# Side-chain replacements in a minibinder against ribosomal protein uL6

Target, large ribosomal subunit protein uL6: MSRIGYKVIELPAGVEVSQAGEVVTVKGPKGTLTRNIASDITMTVEGNEVKFTRPSDDYKMKALHGTTRANVNNMVEGVTKGFTKNLQLVGVGYRAQLQGKKLVLSVGYSHPVEFATPENLTVEVPDNTHINISGIGKQAVGDFAAEVRAVRSPEPYKGKGIRYVDEYVRRKEGKTGK

Starting minibinder, 67 residues: GESYEELLERMLARMREAAERVRDGSISRDEARPIYVQAYSEFRGSGESNAELLAYARERLRRFLSQ

Folding the sequences together gives this model.
């Protein structure tokens, strides 16, 4: 099923990976992340290489093995490169603004929609139609971006709404004979 | 202060209240959408991760948004 679990993680310079019990700690230039991993999966750190092994080849264990490696690899990437999600507002009068610690969206409702910006993320509005969300936790970045997008998801005719910059938005065709 | 379960119940109460306002016509379904999303966002950002409760809360959000 998945071979990803056996792929060695090569640690970049400045990244340290350690484990105490079930808790894995990954420390790097952008910060430190911790996570519990399943006790069934063995993580081994040798020099700059991190390896994962599983005790058996049954389907659930193969999946757990691959997921564990992927999660730790994301932590390594997070503390070195970081993660970013970029959103775009499409529609006349749709705009975003940062007001202190609040992300303020004007996206067609009778009132602006406000989100408190999470302390563990960096939120930037480089112009009124783009929102850049970044941080060291992949899930935290993705979750906040998805919540902001959910306020006004893209509609199928003109694509109005909040979308990921790299998102393909399926558009319905207009009239017959287009 | 609040327990994770209390925060979940607060999220659900906000969503139910908004849904009732849609049902009685005081707001539209469109106007309720950001209320649902904000309620979920506050729950997710307020406590330590609990994968089961987060999955439940996310499914509840999905159901409210699909009304």
């Amino acid at each position: 099923m998945s071979r990803i679990g056996y792929k060695v993680i090569e640690l970049p310079a400045g990244v340290e990976v350690s484990q105490a019990g079930e808790v894995v700690t990954v420390k790097g230039p952008k910060g430190t992340l911790t996570r519990n991993i399943a006790s069934d999966i063995t993580m081994t750190v040798e020099g700059n290489e991190v390896k994962f092994t599983r005790p058996s080849d049954d389907y659930k264990m193969k999946a757990l093995h691959g997921t564990t490696r992927a999660n730790v690899n994301n932590m390594v990437e997070g503390v070195t490169k970081g993660f970013t999600k970029n959103l775009q507002l499409v529609g006349v009068g749709y705009r975003a603004q940062l007001q202190g610690k609040k992300l303020v969206l004007s996206v067609g409702y009778s009132h602006p929609v406000e989100f408190a910006t999470p302390e563990n993320l960096t939120v930037e509005v480089p112009d009124n139609t783009h929102i850049n969300i970044s941080g060291i936790g992949k899930q935290a970045v993705g979750d906040f971006a998805a919540e902001v997008r959910a306020v006004r998801s893209p509609e199928p005719y003109k694509g109005k709404g909040i979308r990921y910059v790299d998102e393909y938005v399926r558009r319905k065709e207009g009239k017959t004979g287009k | 202060g609040e327990s994770y379960e209390e925060l979940l119940e607060r999220m659900l109460a906000r969503m139910r209240e908004a849904a009732e306002r849609v049902r009685d016509g005081s707001i539209s379904r469109d106007e309720a959408r950001p209320i649902y999303v904000q309620a979920y966002s506050e729950f997710r950002g307020s406590g330590e991760s609990n994968a089961e409760l987060l999955a439940y809360a996310r499914e509840r959000l999905r159901r409210f948004l699909s009304q």

The site on the target combines a strand (V113 to A116), a helix bearing D143, E147 and V151, and adjoining loops that include Y109 and R152. The binder meets it with its second helix. In the starting design, binder P34 and V37 cover a largely hydrophobic patch, flanked by salt bridges from binder D30 to target R152 and from binder R44 to target E147. Throughout, residues numbered above 100 belong to the target and the others to the binder.

All structures and outcomes here come from computational prediction, and none from an experiment. Each mutant is compared with the parent sequence, meaning the best design up to that point.

## 1. E31→D

The E31→D mutant ranks higher than the starting design. Glutamate at this position in helix 2 only grazes target Y109 and S110, whereas aspartate forms a hydrogen bond with S110. Neighbouring binder D30 also comes to rest against Y109. The charge is unchanged, so the shorter side chain probably places its carboxylate at a better distance from the loop. D31 is carried forward.

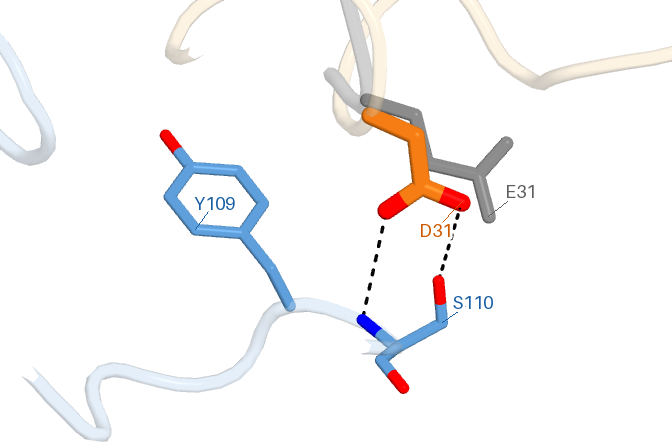
E31→D beside target Y109 and S110, with the old side chain in gray, the new one in orange and target residues in blue. These views use one predicted model apiece and draw its polar contacts as dashes; only those that persist from model to model count as bonds in the text.

## 2. D31→N

Predicted binding is much weaker with D31→N. The parent's aspartate hydrogen-bonds to target S110, but the mutant cannot be placed reliably on the target. Asparagine is nearly the same size and can also form hydrogen bonds, which suggests that this loop favors the charged carboxylate itself. The parent sequence keeps D31.

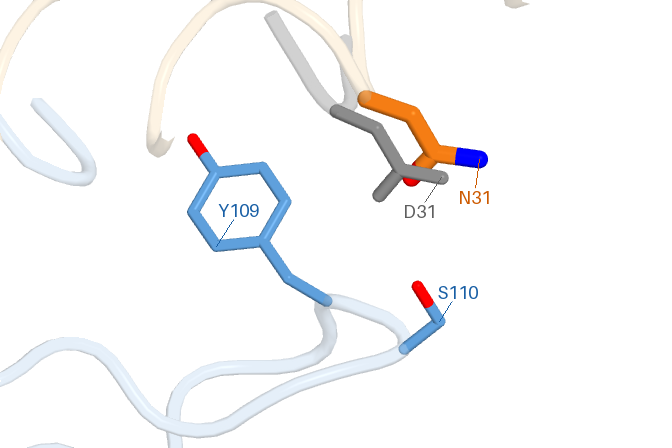
D31→N with target Y109 and S110.

## 3. Q38→T

Q38→T is predicted to stabilize the complex greatly. In the middle of the binding helix, glutamine lies against target V113 and hydrogen-bonds to the backbone of E114. Threonine exchanges these contacts for packing against F115. A compact, branched side chain may fit the strand more closely and lose less freedom on binding, outweighing the lost hydrogen bond. T38 joins D31 in the parent sequence.

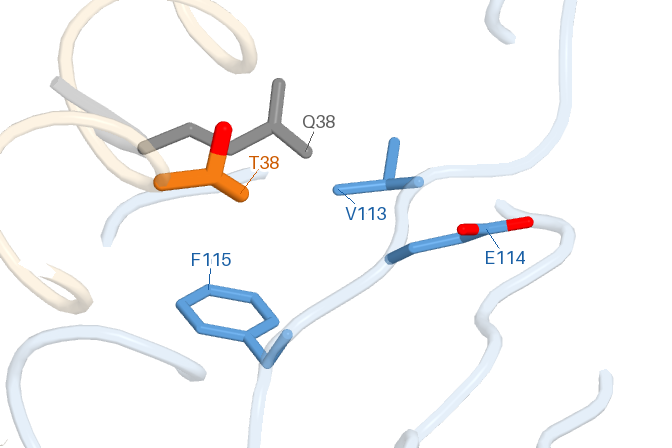
Q38→T next to target V113, E114 and F115.

## 4. R33→D

The R33→D mutant ranks far lower and is discarded. Arginine donates a hydrogen bond from helix 2 to the backbone of target A150, and with aspartate the binder's placement becomes uncertain. The replacement also reverses a charge close to binder D30 and D31. Crowding of negative charges, near a target helix with acidic residues of its own, may matter more than the hydrogen bond.

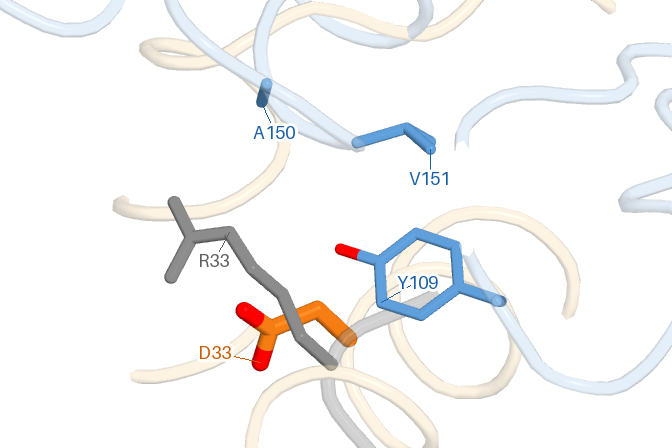
R33→D laid onto the parent's pose, with target Y109, A150 and V151.

## 5. D30→E

The modelled interaction gets stronger with D30→E. Either acid touches target Y109 and forms a salt bridge with R152, so the differences lie elsewhere along the helix. Binder I35 now meets H111, T38 meets E114 and E42 meets A116, while R33 loses its hydrogen bond to A150. The extra methylene plausibly lets the helix settle along the strand without breaking the salt bridge. E30 is carried forward with D31 and T38.

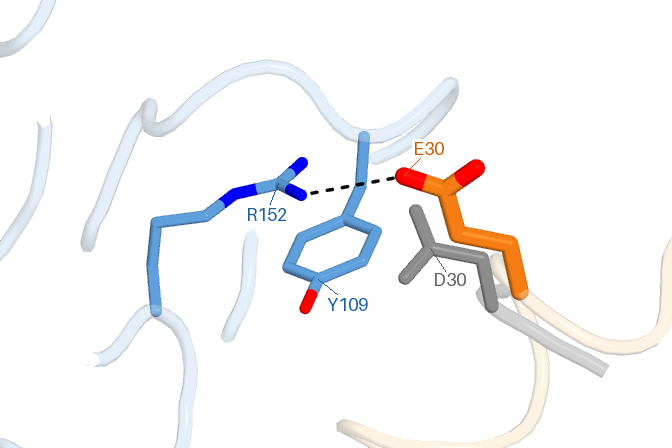
D30→E with target Y109 and R152.

## 6. S41→A

S41→A is predicted to be deleterious. Alanine still sits against target F115 and E147, but it lacks the hydroxyl through which serine hydrogen-bonds to E147. The contacts of binder I35 with H111, T38 with E114 and E42 with A116 also disappear. Although alanine generally favors helices, a small hydrogen-bond donor appears more useful beside this carboxylate. S41 stays.

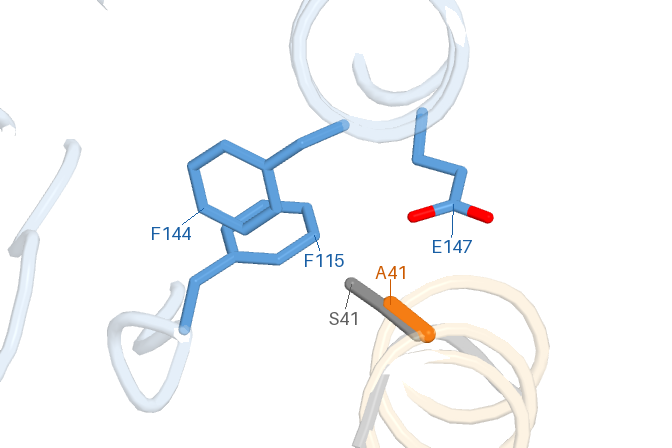
S41→A among target F115, F144 and E147.

## 7. E42→Y

With E42→Y, the mutant ranks far below the parent sequence. The glutamate, late in helix 2, rests against target A116, while the tyrosine mutant has no dependable binding geometry. A rigid ring may be hard to accommodate beside the strand, or the lost charge may matter, but the A116 contact alone does not explain so large an effect. E42 is retained.

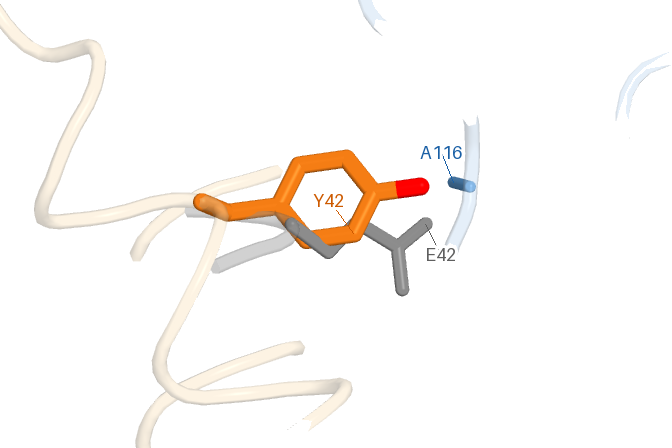
E42→Y superimposed on the parent's pose, near target A116.

## 8. G45→R

G45→R is predicted to destabilize the complex severely. Glycine, in the last part of helix 2, hardly reaches target P118. Arginine does pack against it, and binder V37 gains contact with A150. Farther up the helix, however, D31 loses its backbone hydrogen bond and packing with H111, and I35 also parts from H111. Added bulk at one end may lever the other end away from its loop. The parent sequence keeps glycine.

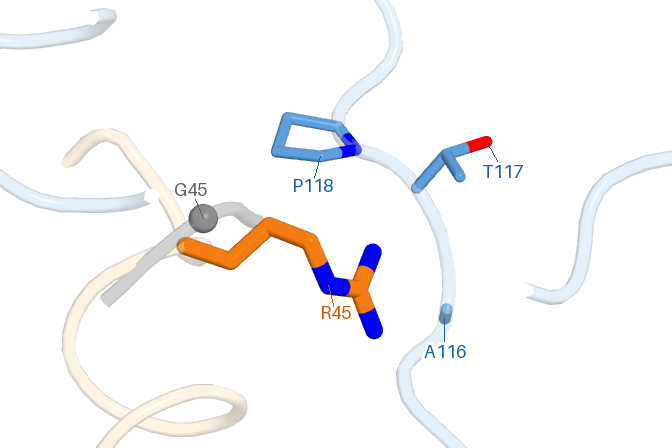
G45→R alongside target A116, T117 and P118.

## 9. Y36→M

Predicted binding is weaker for Y36→M, and the replacement is dropped. Neither side chain makes a consistent contact with the target from this position in helix 2. Nevertheless, binder D31 loses its hydrogen bonds to S110 and H111, while R33 and V37 gain contacts with A150. Tyrosine may therefore act indirectly, supporting the binder's fold or the angle at which the helix meets the target.

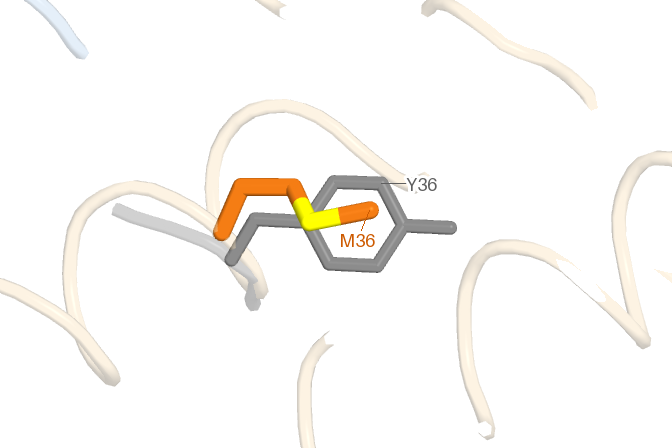
Y36→M, with no target residue close enough to be drawn.

## 10. R44→Y

The modelled interaction gets much weaker with R44→Y. Arginine extends from helix 2 along target D143 and E147 and forms a salt bridge with the latter. No reliable arrangement of the complex emerges with tyrosine. A neutral aromatic ring is probably a poor substitute for a flexible cation against this acidic stretch of helix, and R44 remains.

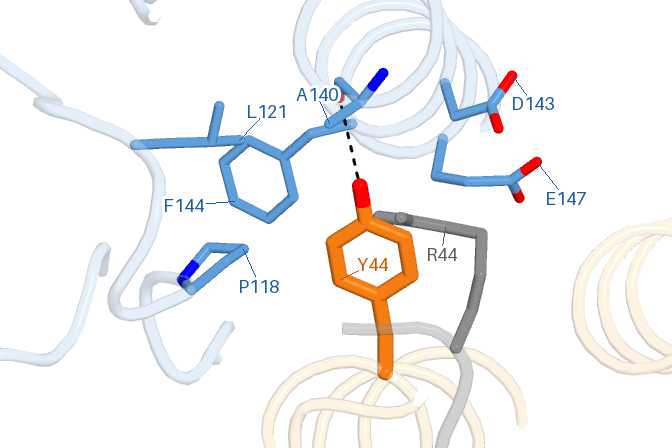
R44→Y with target P118, L121, A140, D143, F144 and E147.

## 11. S41→W

The S41→W mutant ranks much lower and is not kept. Tryptophan preserves the packing with target F115 and E147 and also reaches P118, D143 and F144, while binder R44 gains a salt bridge to D143. However, the serine's hydrogen bond to E147 is gone, V37 leaves V151, and D31 loses both its bond to the S110 backbone and its packing with H111. The indole appears to win local contact by displacing the rest of the helix.

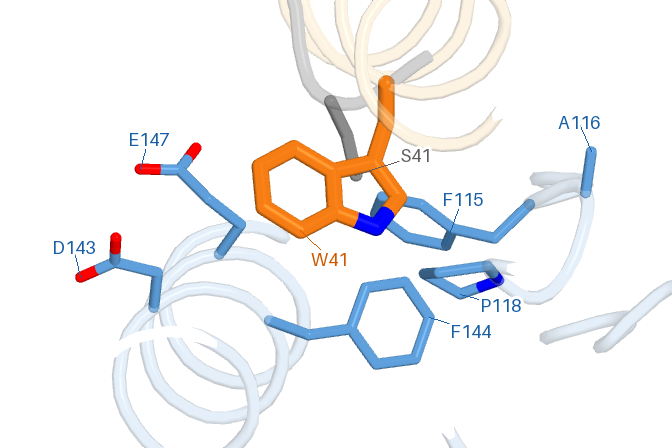
S41→W amid target F115, A116, P118, D143, F144 and E147.

## 12. E30→I

E30→I is predicted to be strongly deleterious. Glutamate lies against target Y109 and pairs with R152, whereas the mutant's position on the target is unresolved. Isoleucine could in principle cover an aromatic ring, but it cannot form the salt bridge that aspartate and glutamate both make. That charge pairing is the likely requirement here, and E30 stays.

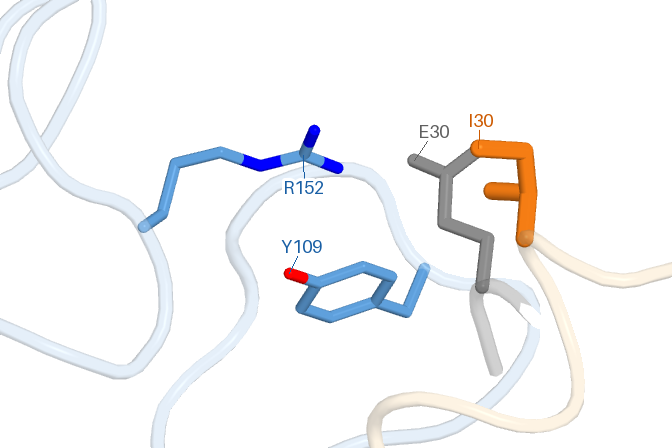
E30→I beside target Y109 and R152.

## 13. T38→R

Predicted binding is far weaker after T38→R. Threonine fits against target E114 and F115, and arginine yields no trustworthy model of the complex. Together with the earlier advantage of threonine over glutamine, this suggests that long side chains are poorly accommodated where the binder helix meets the strand. T38 is retained.

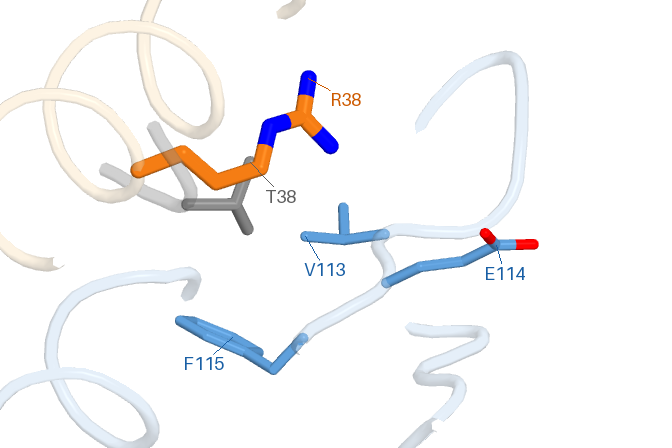
T38→R with target V113, E114 and F115.

## 14. R44→K

The R44→K mutant ranks lower than the parent sequence. Lysine keeps the positive charge, but its salt bridge goes to target D143 and it no longer touches E147. Binder D31 also loses its packing with H111. Charge alone thus seems insufficient, and arginine's longer reach and broad guanidinium group may be what let it span both acids. Arginine is kept.

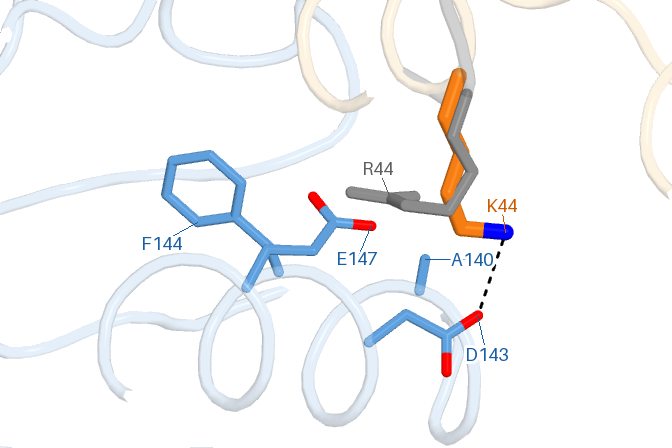
R44→K near target A140, D143, F144 and E147.

## 15. D31→M

D31→M is predicted to destabilize the complex greatly. In the current parent, D31 hydrogen-bonds to the side chain and backbone of target S110, bonds to H111 through its own backbone, and nestles against both residues. The mutant's contacts cannot be assigned with confidence. Methionine is longer and nonpolar, so the result agrees with the inferred preference of this loop for a short carboxylate. D31 remains.

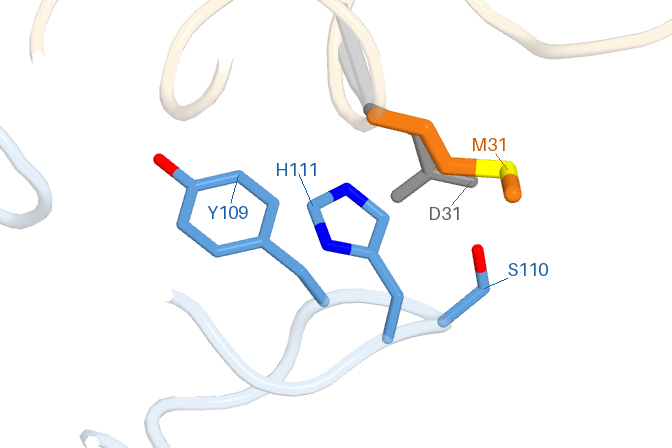
D31→M laid onto the parent's pose, with target Y109, S110 and H111.

## 16. Y40→H

With Y40→H, the modelled interaction gets weaker. Tyrosine leans on target E147 from helix 2, and histidine makes a hydrogen bond to it instead. Binder R33 regains its bond to the A150 backbone, but D31 and I35 both lose their hold on H111. The larger ring may seat the helix better, a benefit that the new hydrogen bonds apparently do not replace. Y40 stays in the parent sequence.

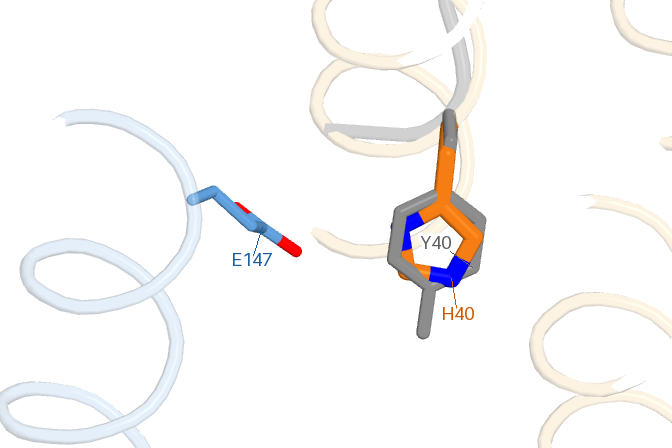
Y40→H next to target E147.

## 17. R44→H

R44→H ranks far lower and is set aside. The parent's arginine spans target D143 and E147, but the histidine mutant has no well-defined placement. Histidine is shorter and mostly uncharged at neutral pH, so it probably lacks both the reach and the charge for the salt bridge to E147.

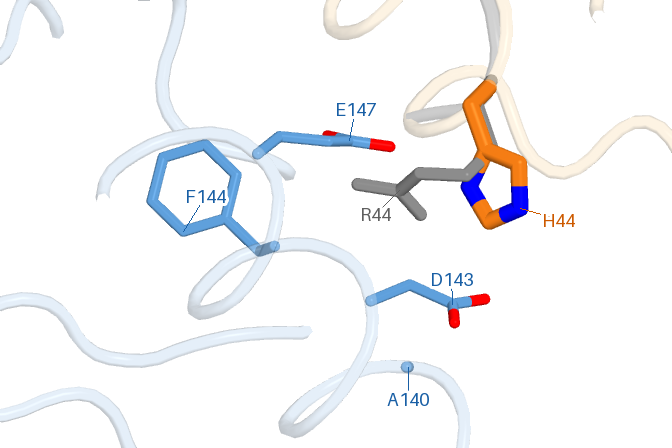
R44→H overlaid on the parent's pose, with target A140, D143, F144 and E147.

## 18. R44→T

The R44→T replacement is predicted to be highly deleterious. No credible bound arrangement is found to replace the one in which arginine engages target D143 and E147. Threonine is short, neutral and less favorable in a helix. Every neutral or mostly neutral residue tried here fares worse than lysine, which points to positive charge as the main need and arginine's shape as a further advantage. R44 is retained.

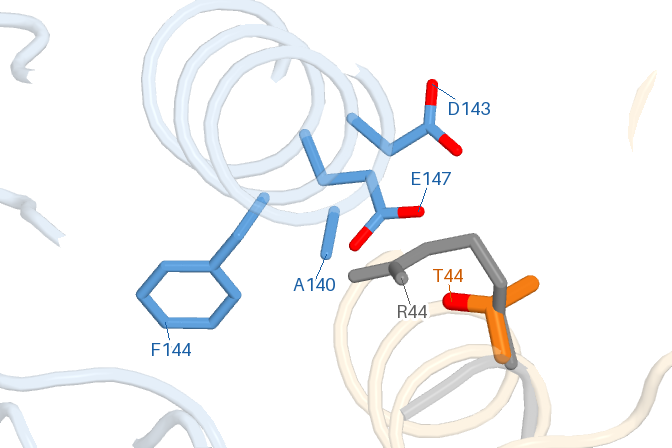
R44→T superimposed on the parent's pose, with target A140, D143, F144 and E147.

## The final design and what the target favors

The best design carries D30→E/E31→D/Q38→T. It ranks far higher than the starting design, and its interface is predicted with confidence.

Final sequence: GESYEELLERMLARMREAAERVRDGSISREDARPIYVTAYSEFRGSGESNAELLAYARERLRRFLSQ

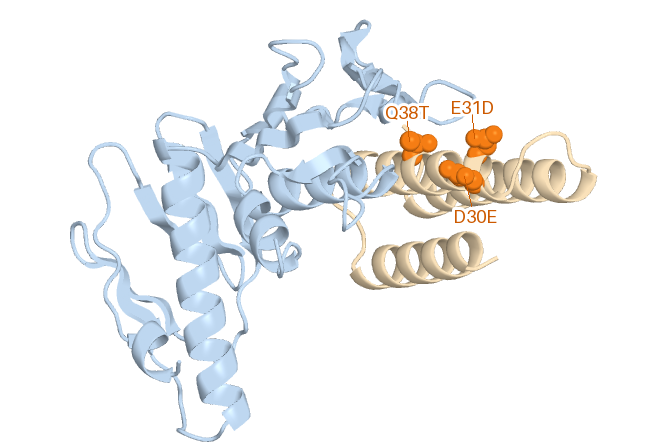
The whole final complex, with the target in pale blue, the binder in pale orange and the side chains that differ from the start as orange spheres.

The predictions favor a binder helix with an acidic end, a compact middle and a positive charge at the far end. At the acidic end, position 30 needs a carboxylate to pair with target R152, preferably glutamate. Position 31 does best with aspartate, which bonds to the target loop at S110 and H111. At the far end, arginine is the preferred residue at position 44, facing target D143 and E147.

In the middle, binder P34 and V37 cover target Y109, V113, F115 and V151, although neither position is varied here. Threonine suits position 38 against the strand, and serine at 41 offers a small hydrogen-bond donor to E147. Binder Y36, Y40, E42 and G45 each outrank the single alternative tried.

The predictions disfavor removing the charges at 30, 31 or 44, reversing the charge at 33, and adding bulk at 38, 41, 42 or 45. A new local contact is not enough by itself: several mutants gain one while loosening their hold on target S110 or H111, and all of these rank lower.